Shaping a minibinder against a UPF0102 protein

The starting design was a helical minibinder of 79 residues, modelled with its first and fourth helices lying against the target, UPF0102 protein I862_03975 from Alphaproteobacteria.

Target: MLKSYQYGLRGEELGCEYLRSKGYKILSIRFKTAYGEIDIIACHEDTIIFTEVKARTKLKHYEVLSNKQIKRISQAANYYLAENSINDKDIRFDFILLEGNKVVSHIENAWEYAE

Starting binder: EITIVDAMNEAFDSGKGTPEEMKELYDLAQSYPEKERKEIIATLDEANKIFEEVRKAGKPTKEQEQKLKMLQLKLFALV

This is the structural model for those sequences.
């Protein structure tokens, strides 16, 4: 098994394990659209939570804070909501930071929806 | 002992970034090369100004909360 392939799958799996331990229900992993990709989609207390998961070694300056990336993620979230006929639930965008093999930070509501 | 990420979590999760917590972050930032250190310190300065306002007010406004989260994310990319 290739290290980079194994680490990629492990990152999202670690994020899912963390969220489940906090009482979240996982709805989708690596949801791809023409607008962009969402790492994890979860539900907690009737809120749909769109989550980015990044290892600290892979962070690039400004990509996490980029208006373009936020808009792409927002459009992908809209696609998910429409595809699943979800129109009356709150949504939230979260960020999970990984270091090694563990979650070291979870920022709830890290971004606001952007058109 | 404590990593800069741990120190960031302590300061930002409380929403108040006490002077002691911020001092620890500034001290940890000193180990970074000059270019990165300047960006880290500038970002910490922005956050500290907001934390001071929050401590005086007793709680953050929604705008302050969102700005602090964006600054925390920026710091994660720098450290």
């Amino acid at each position: 098994m290739l290290k980079s392939y194994q680490y990629g799958l492990r990152g999202e799996e670690l994020g899912c394990e963390y969220l489940r331990s906090k009482g979240y229900k996982i709805l989708s992993i690596r949801f791809k659209t023409a607008y962009g990709e969402i790492d994890i989609i979860a539900c907690h207390e009737d809120t749909i939570i769109f989550t980015e998961v990044k290892a600290r070694t892979k962070l690039k300056h400004y990509e996490v804070l980029s208006n373009k990336q936020i808009k792409r993620i927002s459009q992908a979230a809209n696609y998910y909501l429409a595809e699943n006929s979800i129109n009356d639930k709150d949504i939230r965008f979260d960020f999970i930071l990984l270091e090694g093999n563990k979650v070291v930070s979870h920022i709830e509501n890290a971004w606001e929806y952007a058109e | 002992e404590i990593t800069i990420v741990d120190a960031m979590n302590e300061a930002f999760d409380s929403g108040k970034g006490t002077p002691e917590e911020m001092k620890e972050l500034y001290d940890l930032a000193q180990s970074y090369p000059e270019k990165e250190r300047k960006e880290i310190i500038a970002t910490l300065d922005e956050a500290n100004k907001i934390f001071e306002e929050v401590r005086k007010a007793g709680k953050p406004t929604k705008e302050q909360e969102q700005k602090l989260k964006m600054l925390q994310l920026k710091l994660f990319a720098l450290v």

Every structure here was computed, and each effect on binding came from calculation rather than experiment.

On the binder's first helix, V5 rested against the target's R56 and V104, while N9 hydrogen-bonded to V104 and S105. On the fourth, L73 and F76 covered a greasy patch including the target's F95, L97 and I107, with Q66, K69 and Q72 nearby. The backbone of the binder's terminal V79 bonded to target R56. Each round altered the template, meaning the best design so far.

Round one changed M to P at position 70 and F to L at position 76, and predicted binding was improved. Both sat on the fourth helix. Proline gave up methionine's contact with target L65, while leucine kept target L97 and I107 and traded S105 for F95. An aliphatic side chain may have suited this patch better than a ring, though the changes were not separated. The pair entered the template.

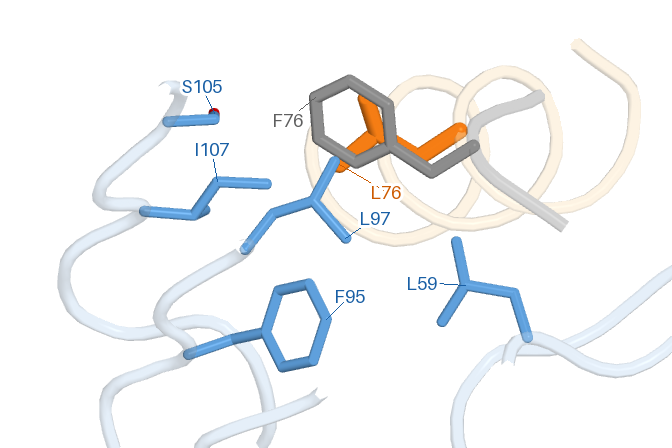
F to L at binder position 76 near target F95, L97 and I107, with the old side chain gray, the new one orange and target residues blue. Here and below, any dashes link polar atoms that lie close in one sampled model; the text follows the consensus of the predictions, so the two can differ.

Round two, N to S at position 9 with E to I at position 39, ranked lower. Position 39, on the third helix, had no lasting target contact either way. Serine lost asparagine's hydrogen bonds to target S105 and the V104 backbone, probably because it was too short. The template stood.

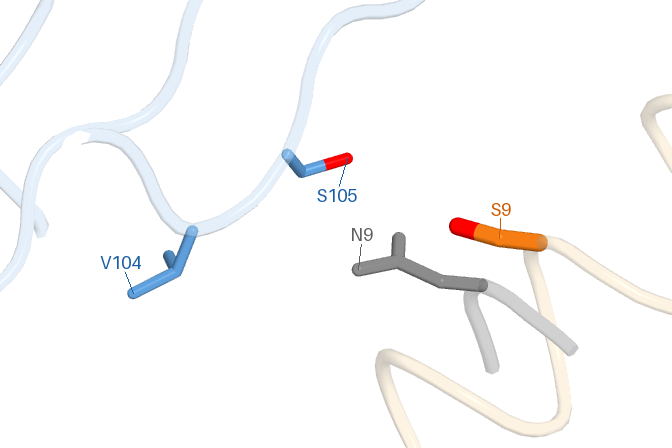
N to S at binder position 9, beside target V104 and S105.

Round three brought P to R at position 70 and A to G at position 77, for a predicted gain. Neither residue at 70 engaged the target steadily. Alanine had pressed against target Y62 and E63, whereas glycine only grazed L59, H61 and V64. Removing the methyl may have eased crowding, and removing proline may have helped the helix. Both changes were kept.

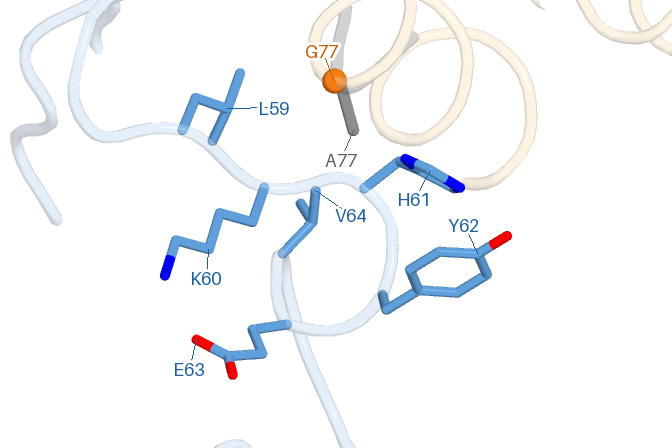
A to G at binder position 77, with target residues L59 through V64.

In round four, E to I at position 10 and V to T at position 79 were predicted to strengthen binding. Position 10 stayed clear of the target. Threonine preserved the backbone bond to target R56 and added a side-chain hydrogen bond to it. A hydroxyl is a natural partner for arginine, making this the likelier contributor. Both were carried forward.

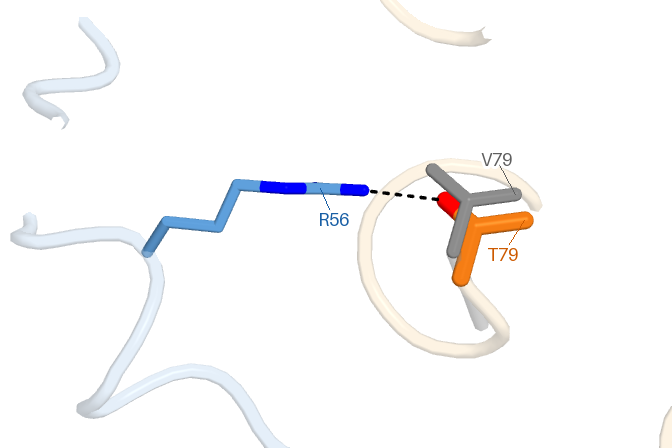
V to T at binder position 79, next to target R56.

With K to R at position 69 and L to F at position 76, round five reduced predicted binding. Arginine shifted lysine's backbone bond from target E108 to N109. Phenylalanine added target S105 and I107, but binder L73 lost target A110. Touching more residues did not seem to mean fitting better, and neither change was kept.

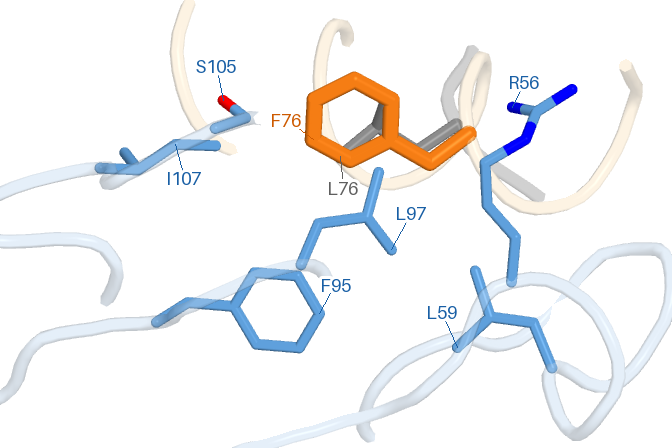
L to F at binder position 76, among target F95, L97, S105 and I107.

Round six tried N to T at position 9 and L to I at position 73, and ranked far lower. Threonine merely brushed target V104, with asparagine's hydrogen bonds gone. Isoleucine held target F95 and I107 but exchanged V64 and A110 for L65. Either the missing amide or the altered branching could have been responsible, and the template stayed.

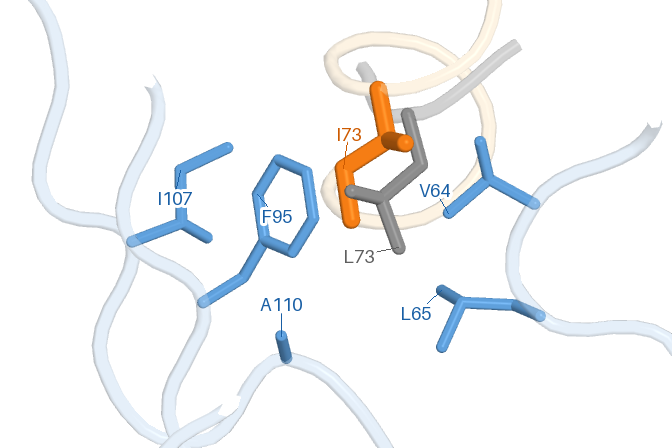
L to I at binder position 73, with target V64, L65, F95, I107 and A110.

Round seven combined D to G at position 13 with L to I at position 76, and predicted binding improved. Position 13 made no steady contact before or after. Isoleucine stayed on target L97 and moved from F95 to V64, which binder L73 released, while binder Q66 gained a bond to the target's N109 backbone. Branching nearer the backbone perhaps fitted this spot better. This became the template.

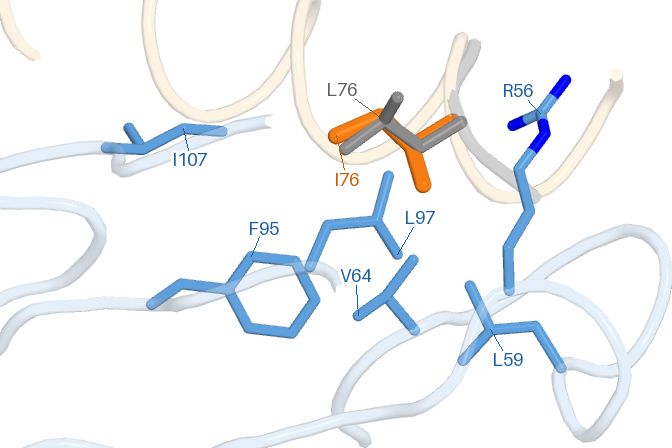
L to I at binder position 76, near target V64, F95 and L97.

A large predicted loss followed K to E at position 69 and G to D at position 77 in round eight. The binder could no longer be placed reliably, so its new contacts were unknown. Glutamate plausibly put negative charge near target E108, whose backbone lysine had bonded, and aspartate may have crowded the target loop. Both were discarded.

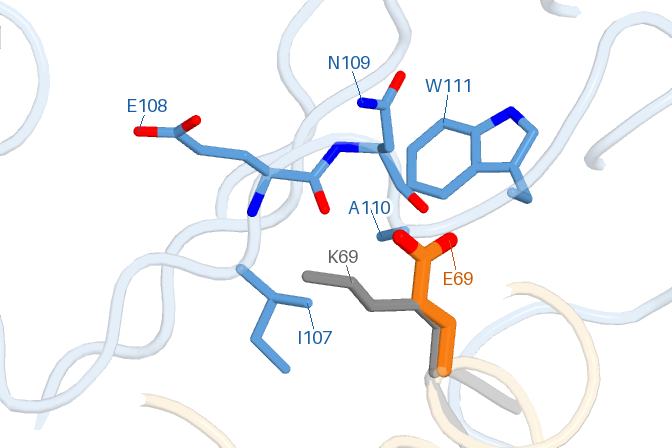
K to E at binder position 69, with the variant laid onto the earlier pose beside target I107 through W111.

Round nine, N to T at position 9 with Q to F at position 72, was predicted to weaken binding greatly. Threonine again failed to reproduce asparagine's hydrogen bonds. Phenylalanine met target I107, just as glutamine had, so the larger ring found no new partner. The template was retained.

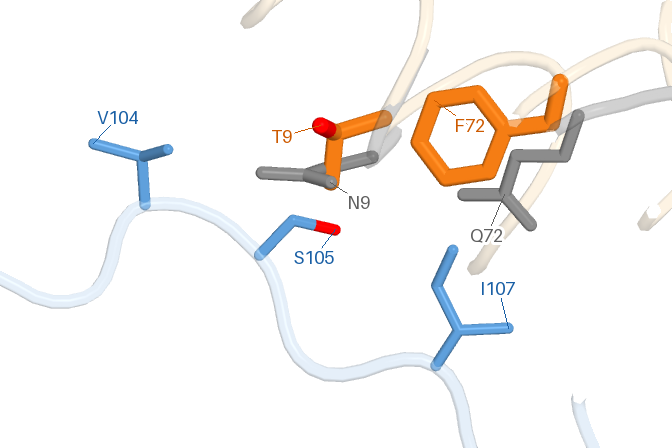
N to T at binder position 9 and Q to F at position 72, with target V104, S105 and I107.

In round ten, I to L at position 4 and L to M at position 78 ranked lower and were dropped. Faint contacts with target R56 and H61, respectively, disappeared, and binder V5 also lost R56. These peripheral residues may have helped seat their neighbors, although the contacts explained little.

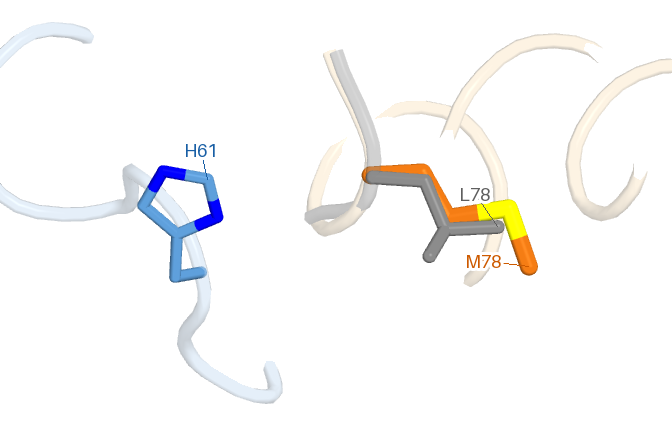
L to M at binder position 78, near target H61.

Round eleven paired L to T at position 73 with L to M at position 78, and predicted binding was reduced. Threonine reached only target V64, abandoning F95, I107 and A110; it was probably too small and polar for that patch. Methionine skimmed target Y62 instead of H61. Neither was adopted.

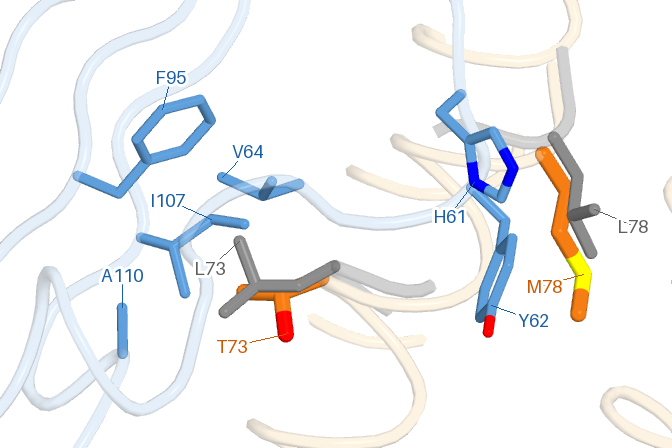
L to T at binder position 73 and L to M at position 78, with target H61, Y62, V64, F95, I107 and A110.

For round twelve, K to L at position 69 and I to V at position 76 gave a large predicted loss. The binder took a different pose. Leucine, unable to make lysine's hydrogen bond, settled on target F95, L97 and I107, while valine left V64 and L97 for S66, N67 and I70. A new greasy residue may have competed for the patch. The template held.

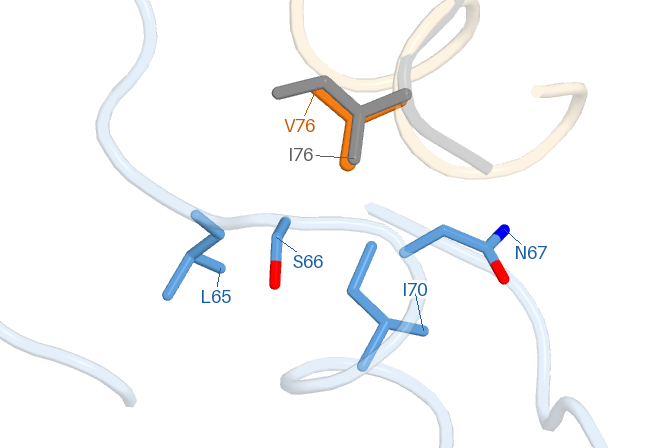
I to V at binder position 76, with the old binder laid onto the new pose near target S66, N67 and I70.

Round thirteen made I to H at position 76 and L to F at position 78, and ranked lower. Histidine hydrogen-bonded to target R56 and touched L59 and L97, but left V64. Phenylalanine found no steady partner. The new polar contacts apparently did not make up for disturbed packing, and both changes were set aside.

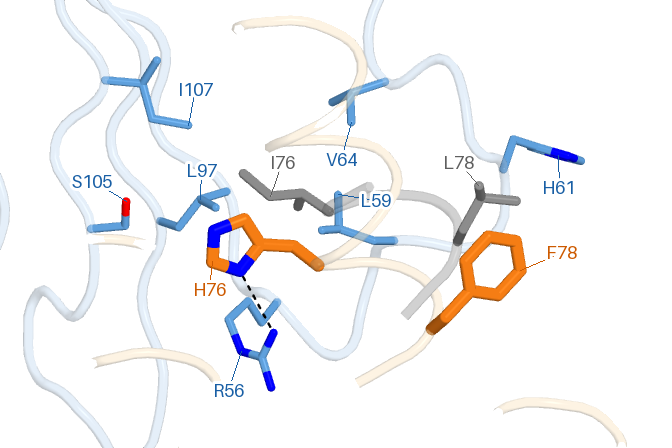
I to H at binder position 76 and L to F at position 78, with target R56, L59, H61, V64 and L97.

V to M at position 5 and G to F at position 77, in round fourteen, sharply reduced predicted binding. Methionine kept valine's partners, target R56, L97 and V104. Phenylalanine leaned on target L59 and V64, and binder I76 lost V64, suggesting that the ring displaced its neighbor. Neither went forward.

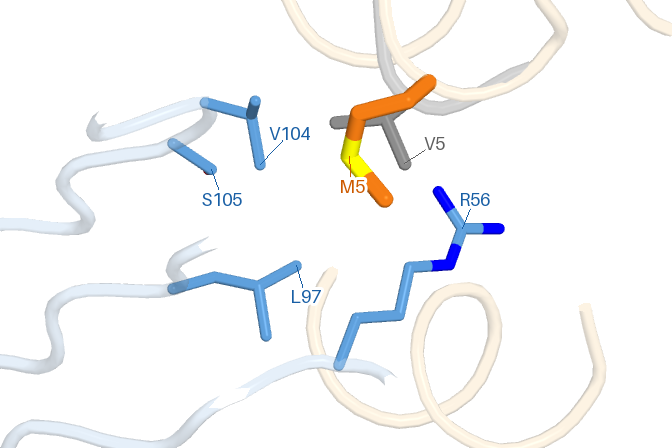
V to M at binder position 5, against target R56, L97 and V104.

Round fifteen took L to I at position 73 and G to M at position 77, and ranked far lower. Isoleucine again swapped target A110 for L65. Methionine occupied target V64, and binder I76 again lost it, consistent with little room at 77. The template remained.

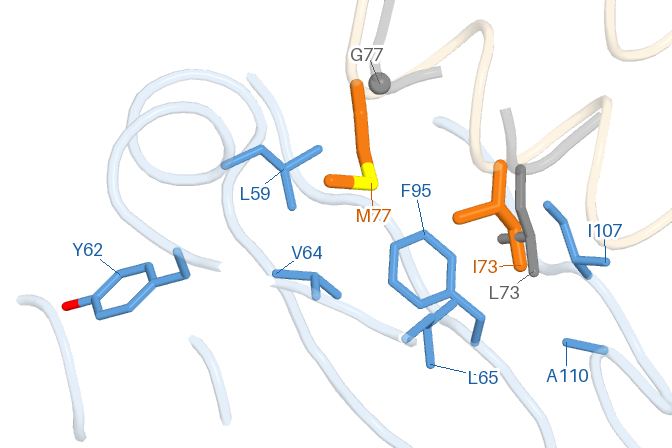
L to I at binder position 73 and G to M at position 77, with target V64, L65, F95, I107 and A110.

In round sixteen, Q to I at position 72 and K to M at position 74 were predicted to weaken binding markedly, and were rejected. Their contacts were as before, with 72 on target I107 and 74 grazing Y62. Binder V5 and N9 both lost packing, however, hinting at a shift of the first helix whose cause was unclear.

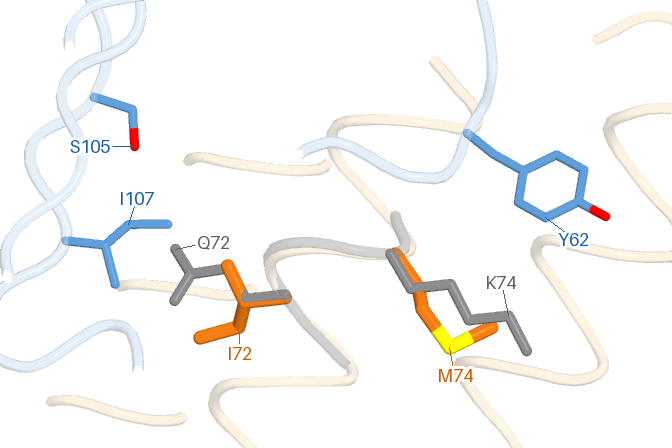
Q to I at binder position 72 and K to M at position 74, with target Y62 and I107.

Round seventeen, I to L at position 76 and T to V at position 79, brought a predicted loss. Leucine returned from target V64 to F95, and valine lacked the hydroxyl to bond with R56. This supported the earlier readings of both positions without separating them, and the template was left alone.

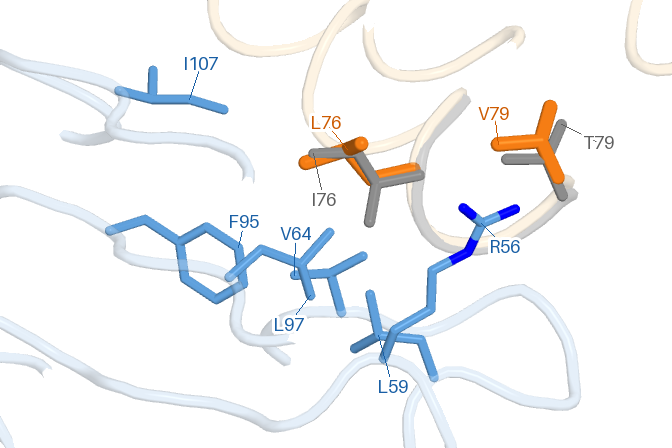
I to L at binder position 76 and T to V at position 79, with target R56, V64, F95 and L97.

The best design was therefore that of round seven, which ranked far higher than the start and had a confidently predicted interface. It carried I10, G13, R70, I76, G77 and T79.

Final binder: EITIVDAMNIAFGSGKGTPEEMKELYDLAQSYPEKERKEIIATLDEANKIFEEVRKAGKPTKEQEQKLKRLQLKLIGLT

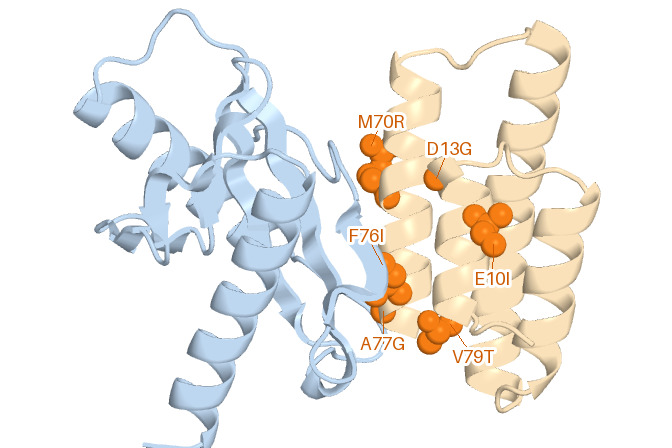
The final complex, with the target pale blue, the binder pale orange and side chains that differ from the start as orange spheres.

Since changes always came in pairs, the lessons for single positions were inferences. The predictions favored a compact aliphatic core, with binder L73 on target F95, I107 and A110, I76 on V64 and L97, and V5 on R56, L97 and V104. Around it they favored polar residues of the right reach: binder N9 bonding to target V104 and S105, Q66 and K69 to the backbone of N109 and E108, and T79 to R56, with Q72 resting on I107. Beside the target loop at L59 to V64, they favored glycine at binder position 77.

On the binder, the predictions argued against bulk or an acid at 77, rings at 76, shorter side chains at 9, isoleucine or threonine at 73, and replacing K69, Q72 or L78. Above all, they favored keeping the polar rim intact over making it greasier.